Designing a minibinder against an archaeal phosphoserine phosphatase

This site poses a problem of mixed chemistry. Hydrophobic side chains lie among lysines, arginines and acidic residues, on a surface built partly from helices and partly from loops, and a binder has to cover the greasy parts without stranding the charges. The target is an archaeal phosphoserine phosphatase, and the binder is a helical chain of 66 residues. All structures and effects described here are computed by a prediction model rather than measured, and real binding may differ.

Target sequence: MMKLVVFDMDGTLLDGRTILFFARAFGFEDEARRILSGRYSKKERSRLLAGFLKGVSTAELMDVVRGIPLMKGARETISELKKQGCKTAIVTDSYDIVAEHFRNELGVDRAFGIKLIVKDSRVTGEIEMPANCPTPDFCGDPSICKSEILKSLAEDFGIPLSETVAIGDNLVDFCMIKAAGIGIAFDPKVKVIEEAADVVIREKDLRLVLRNIKVI

Starting binder: NTDGGLSPQDIEELDFVIFLIDQAAQDKDPPRRAAELAFFERFLKRNYDPGLLRYQIAMRRIREAQ

Structure prediction before any mutation:
């Protein structure tokens, strides 16, 4: 009897990593890959990567976003959840404008991401991170506290955490997956997420989420 | 030394787990603290070789938190 389903974006709702699509389109792929594999905190990584987008117009940015493929079964899964009266949300450590785009495209109720600062229709290269993470220094110093957003969403909708689902694939999703009523590891990237989750889905088809939850 | 065979991804995971163990150790609710530490102990035993330096560090942190 699940009433709220929260999705990670990259590697879950999207078949790929948003920043790599930007890096290829705007000519910083080698730099992005070095930063992603380098010894940076999550906040430092996010700030460095956003800097490479400085001066990109919002129109150019959104042209790239429109080309990012959805995960197999993403539309069908969201559509079915909405039909059953389930609330849905996107929570990502990628950019807010990308999450908002896919919120609108998929008909998701809420979306949360890192604020990418825009002035005069151009990316400034700066970002704004949530100030309310109660554990600011994870291994990787998260850019967004997904578990606190899950708890806030559940409160906003009047839904107990025991009736929530969280879906993710990587270390940043650990606390959210543990906090939800049902934690789902989808195409997981690390072993600890598999151990933490109640359900592991290895096939890259989001419709398999529907088999593992009861929506009432 | 024993950690030289770990992938970069495994190193990042183990460092993250050590961080979470340290956070769990500070949890003021004893039943929740014990459950969290037991999860990480089980995770380490199932997934990593006890000969690894990071394994031994993580297990020492669990023991010290109890």
């Amino acid at each position: 009897m699940m009433k709220l389903v929260v999705f990670d974006m990259d590697g879950t709702l999207l078949d790929g990593r948003t920043i790599l699509f930007f890096a290829r389109a705007f000519g910083f792929e080698d730099e992005a890959r070095r930063i992603l594999s380098g010894r940076y905190s999550k906040k430092e990584r996010s700030r460095l990567l956003a800097g490479f987008l400085k001066g990109v117009s919002t129109a150019e940015l959104m042209d790239v976003v429109r080309g990012i493929p959805l995960m197999k079964g993403a539309r069908e899964t969201i559509s079915e959840l909405k039909k059953q009266g389930c609330k849905t949300a996107i929570v990502t450590d990628s950019y807010d404008i990308v999450a908002e785009h896919f919120r609108n495209e998929l008909g998701v109720d809420r979306a949360f991401g890192i604020k990418l600062i825009v002035k005069d229709s151009r990316v400034t290269g700066e970002i704004e991170m949530p100030a309310n993470c109660p554990t600011p220094d994870f291994c990787g110093d998260p850019s967004i506290c997904k578990s606190e957003i899950l708890k806030s969403l559940a409160e906003d909708f009047g839904i107990p955490l025991s009736e929530t689902v969280a879906i993710g694939d990587n270390l940043v999703d650990f606390c959210m997956i543990k906090a939800a009523g049902i934690g789902i590891a989808f195409d997981p990237k690390v072993k600890v997420i598999e151990e933490a989750a109640d359900v592991v889905i290895r096939e890259k088809d989001l419709r398999l989420v529907l088999r593992n939850i009861k929506v009432i | 030394n024993t950690d030289g065979g770990l992938s970069p991804q495994d190193i990042e995971e183990l460092d993250f787990v050590i961080f979470l163990i340290d956070q769990a150790a500070q949890d003021k609710d004893p039943p929740r603290r014990a459950a969290e530490l037991a999860f990480f102990e089980r995770f380490l035993k199932r997934n990593y070789d006890p000969g690894l330096l990071r394994y031994q560090i993580a297990m020492r942190r669990i023991r010290e938190a109890q």

Each mutant is compared with the baseline, the best design so far, which is initially the starting binder.

Here is the takeaway for E to D at position 13 with V to Q at position 17: predicted binding deteriorates sharply. In the baseline's first helix, E13 lies against target L171 and hydrogen bonds to the backbone of target K191 and V192, while V17 touches V192. The mutant has no reliable pose. Aspartate may be too short to reach that backbone, and glutamine may be too polar beside the valine.

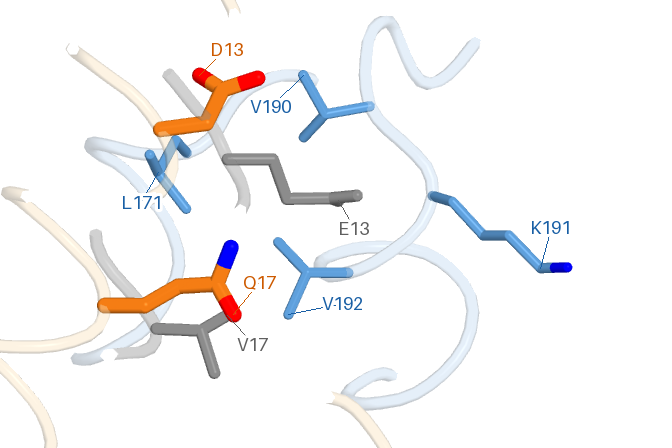
E13D and V17Q near target L171, V190, K191 and V192, with old side chains gray, new ones orange and target residues blue. Here and below, any dashes link polar atoms that lie close in one sampled model; some don't hold up in repeat predictions, and the text doesn't count them.

In silico, D to L at position 15 with F to D at position 40 should greatly lower affinity. Binder D15 has no steady partner, but F40, in the second helix, rests on target F174. The model cannot place this mutant with confidence. Putting a charge against an aromatic ring is the likelier cause, though the edits are not separated.

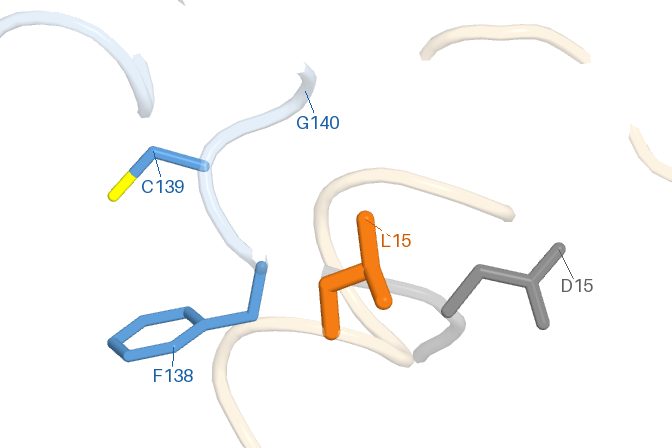
D15L beside target F138, C139 and G140.

For this binder, F to E at position 43 with Y to E at position 48 is predicted to hinder binding severely. Binder F43 covers target K191, V192 and E195, while the loop residue Y48 only grazes K191. No dependable pose emerges. A glutamate at 43 would remove that cover and could repel target E195.

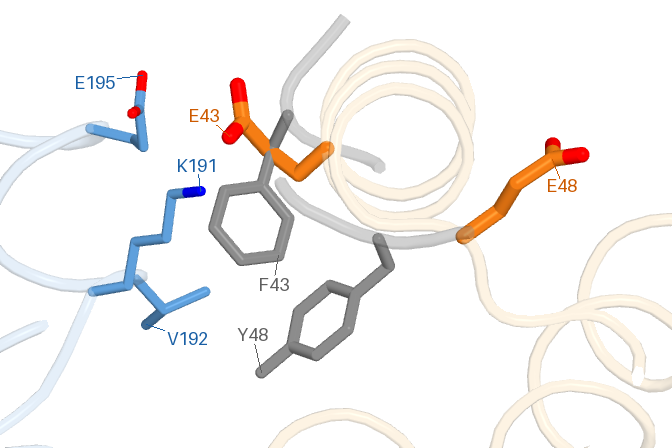
F43E and Y48E with target K191, V192 and E195.

On the matter of E to H at position 13 with L to E at position 20, modelled binding suffers badly. Binder H13 touches target L171 and V190 but makes none of the glutamate's backbone hydrogen bonds. E20 still meets target F174, now offering a charge where leucine offered hydrocarbon. Binder Q9 and D10 also lose their hold on the target stretch from K189 to K191, suggesting that this end of the helix loosens.

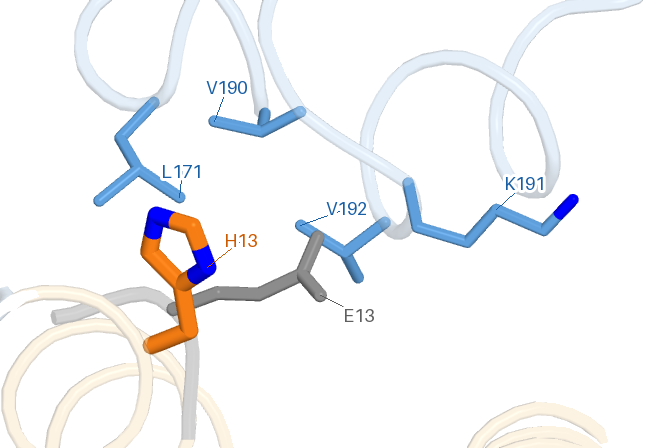
E13H with target L171, V190, K191 and V192.

When it comes to G to P at position 5 with L to V at position 20, predicted binding stays about where it was. Binder position 5, in a loop, has no steady contact either way. V20 trades target F174 for F138, which binder E36 also picks up, while binder F19 leaves F138 and C139. The gains and losses may cancel, and the baseline is unchanged.

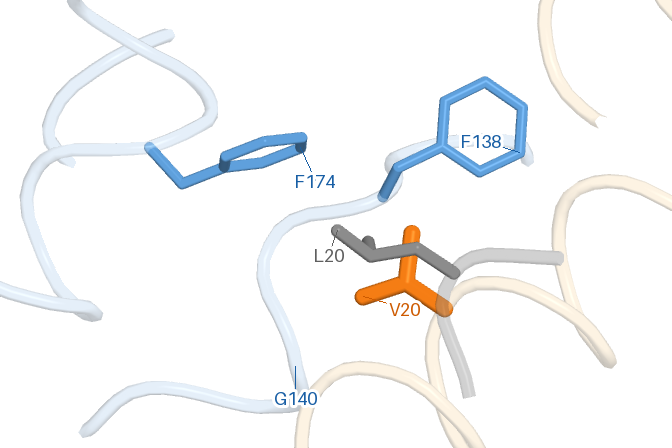
L20V among target F138, G140 and F174.

Two changes are made to the binder: E to S at position 13 and F to H at position 16. The expected outcome is a steep decline in binding. Baseline F16 spans target C139, L171 and F174, and the mutant has no trustworthy pose. Histidine is smaller and more polar than that patch probably favors, and serine is unlikely to match the reach of binder E13.

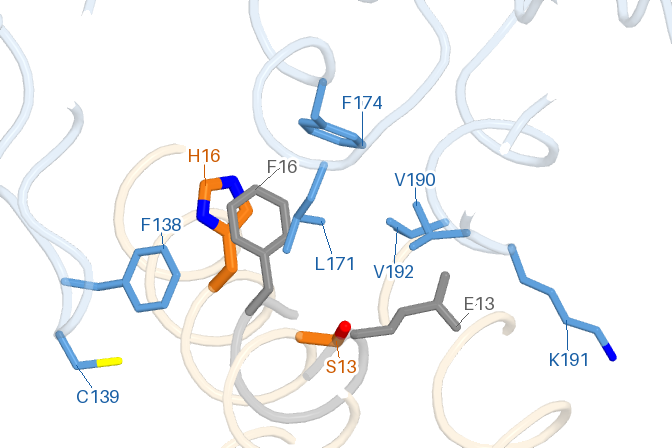
E13S and F16H near target F138, C139, L171, F174, V190, K191 and V192.

The takeaway for F to I at position 39 with N to A at position 47 is that predicted binding deteriorates greatly. Binder F39 lies across target F174, E195 and A196, whereas isoleucine only brushes E195. Alanine at 47 keeps little of the asparagine's contact with target K191, and binder F19 loses target D137. Both smaller side chains appear to leave the second helix with less grip.

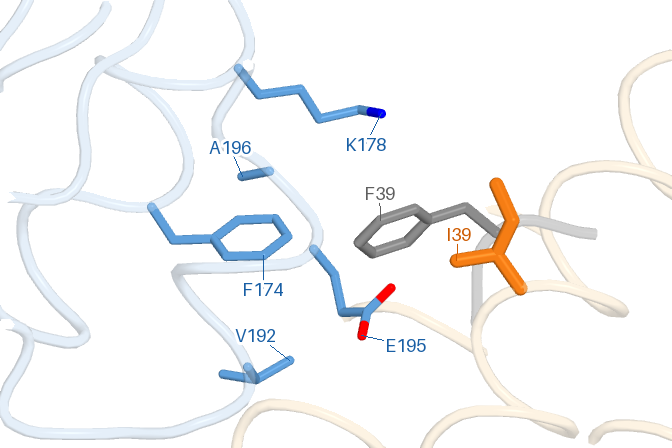
F39I with target F174, K178, V192, E195 and A196.

In silico, E to D at position 13 with D to F at position 15 should lower affinity drastically. Binder D15 has no steady contact to lose, yet the mutant cannot be positioned reliably. Both mutants carrying D13 behave this way, which suggests that keeping the charge is not enough when the side chain is a carbon shorter.

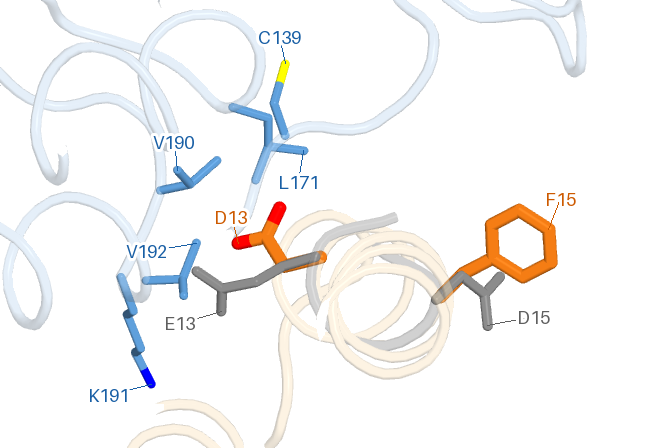
E13D and D15F near target C139, L171, V190, K191 and V192.

For this binder, P to A at position 31 with N to H at position 47 is predicted to help binding. Binder H47 keeps the asparagine's contact with target K191 and adds a hydrogen bond to target E195, a natural partner for an imidazole donor. Position 31 has no steady target contact, though alanine could affect how the second helix begins. Either edit may contribute, and both enter the baseline.

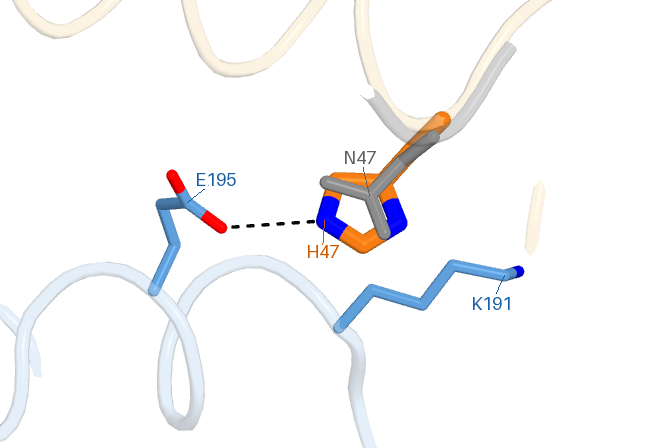
N47H beside target K191 and E195.

On the matter of I to E at position 11 with F to N at position 39, computed binding suffers. Binder I11 hardly reaches target R39, whereas E11 forms a salt bridge with it, and binder E13 gains another with target K191. However, N39 gives up the ring's contacts with target F174, V192, E195 and A196, and binder F40 comes off F174. The new ion pairs apparently cannot repay the lost packing.

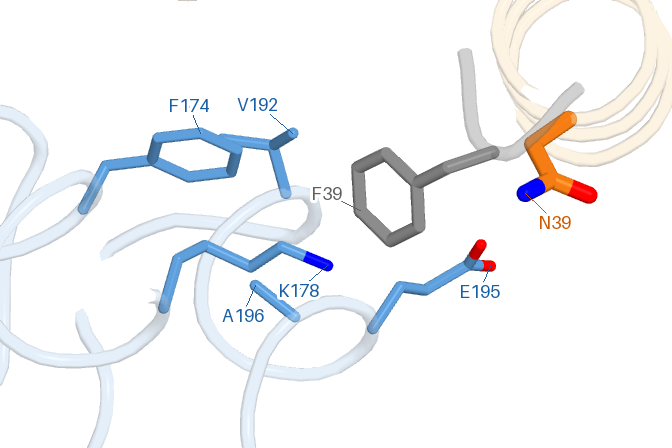
F39N with target F174, K178, V192, E195 and A196.

When it comes to F to M at position 19 with Y to A at position 48, predicted binding gets better. Binder M19 sits on target G140, as the phenylalanine does in the baseline, and A48 drops a faint contact with target K191. Binder E13 gains target V190, while binder D10 loses its salt bridge to K191. These contacts do not clearly explain the gain, although flexible methionine may fit the loop more easily. Both edits join the baseline.

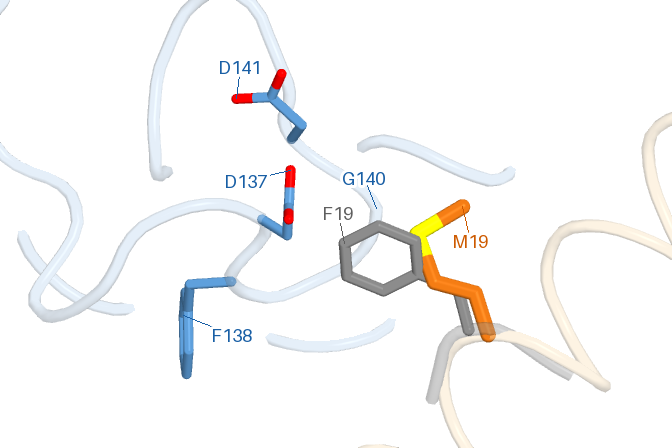
F19M near target D137, F138, G140 and D141.

Two changes are made to the binder: D to N at position 29 and A to Y at position 48. The expected outcome is essentially no change in binding. Binder position 29, in a loop, has no steady contact either way. The restored tyrosine skims target K191, binder D10 regains its salt bridge there, and binder E13 loses target V190. This hints that M19 matters more than A48 in the previous gain. The baseline stays as it is.

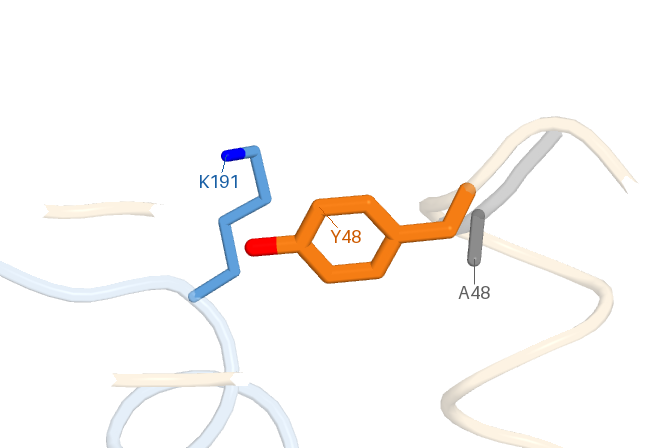
A48Y beside target K191.

The takeaway for S to T at position 7 with F to L at position 40 is that modelled binding deteriorates. Binder position 7 makes no steady contact with either side chain. L40 loses the ring's contact with target F174, and neighboring binder F39 loses target V192. Hydrophobicity alone seems insufficient at 40, where the reach of a ring probably matters.

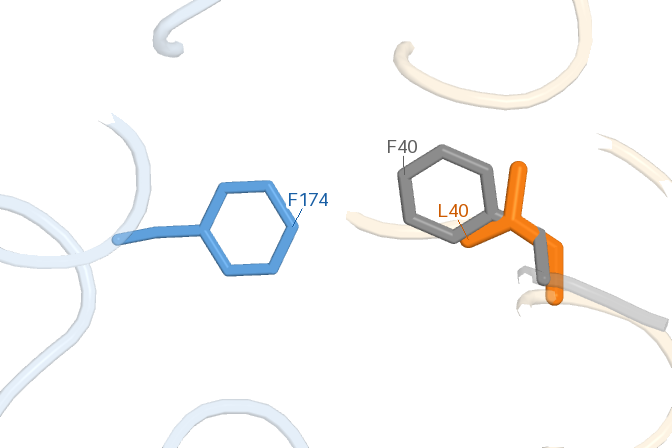
F40L beside target F174.

In silico, I to L at position 11 with F to I at position 43 should reduce affinity substantially. Binder position 11 remains at the fringe of target R39. I43 keeps target V192 and E195 but loses K191, and binder F39 slips off V192. Binder F16 and H47 gain packing on V192 and E195 respectively, apparently too little to replace the broad ring.

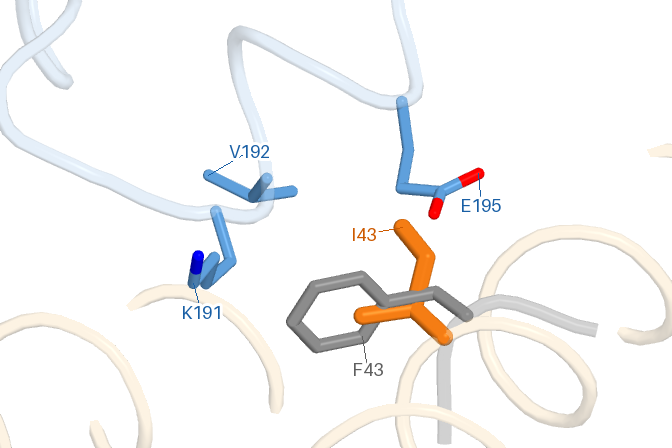
F43I with target K191, V192 and E195.

For this binder, E to Y at position 13 with F to L at position 43 is predicted to hinder binding heavily. Both original side chains engage target K191 and V192, and the mutant yields no credible pose. Tyrosine is probably too bulky to take over the glutamate's backbone bonds, and leucine offers less surface than phenylalanine.

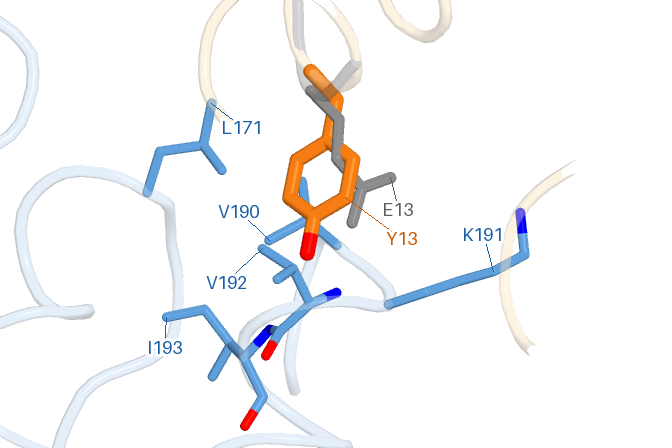
E13Y, overlaid on the baseline pose, with target L171, V190, K191, V192 and I193.

On the matter of Q to W at position 9 with F to V at position 43, predicted binding suffers greatly. Binder Q9 hydrogen bonds to the backbone of target K189 and touches V190. Tryptophan gives up both and leans on target K191 instead. V43, like isoleucine before it, holds target V192 and E195 but misses K191. Either loss could contribute.

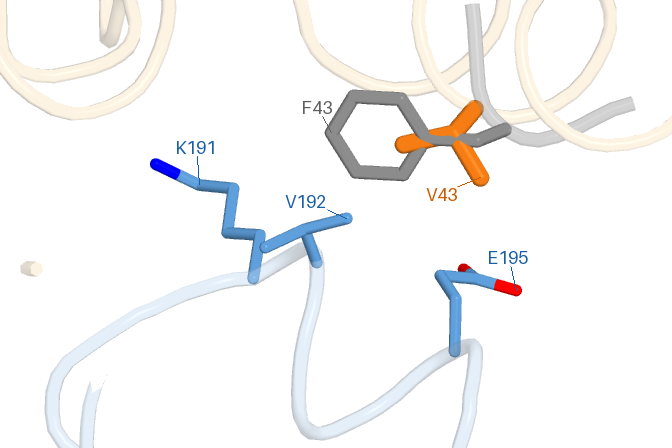
F43V with target K191, V192 and E195.

When it comes to E to K at position 12 with R to L at position 42, predicted binding gets far worse. Binder E12 forms salt bridges with target K42 and R45 and lies against L171, while binder R42 has only marginal contact with target E195 in this baseline. The mutant's placement is uncertain, but a lysine at 12 would face positive charges, making repulsion the likelier cause.

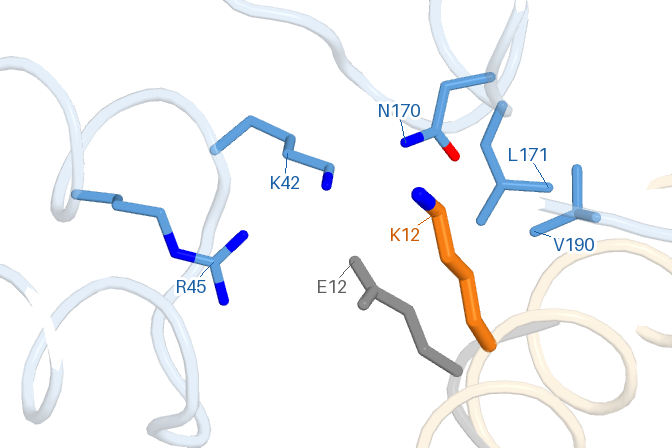
E12K, overlaid on the baseline pose, with target K42, R45, N170, L171 and V190.

The best design carries M19, A31, H47 and A48. It is predicted to bind far better than the starting binder, and its interface is modelled with confidence.

Final binder: NTDGGLSPQDIEELDFVIMLIDQAAQDKDPARRAAELAFFERFLKRHADPGLLRYQIAMRRIREAQ

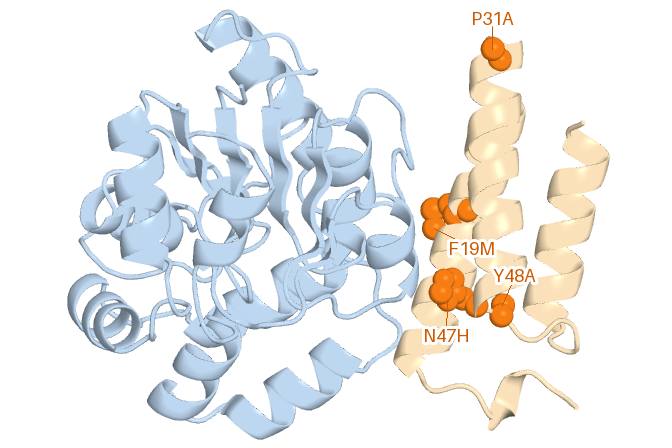
The final complex, with the target pale blue, the binder pale orange and side chains that differ from the start as orange spheres.

The predictions favor an aromatic core, with binder F16, F39 and F40 around target F174 and binder F43 across target K191, V192 and E195. Hydrophobic side chains at binder positions 17 and 20 border this core, with valine tolerated at 20, and methionine at 19 appears to suit the target loop at G140. Since the edits come in pairs, these assignments are inferences.

Around the core, the predictions favor polar groups with the right reach. Binder E13 and Q9 bond to the target backbone between K189 and V192, binder E12 pairs with target K42 and R45, and binder R46 and H47 engage target E195. In the final model, binder D15 also pairs with target R39, and binder Q23 bonds to the backbone of target C139. Binder positions 5, 29 and 48 appear more permissive. The changes to avoid are replacing E13, reversing the charge at 12, and exchanging the core rings for smaller or polar side chains, even when new salt bridges form elsewhere.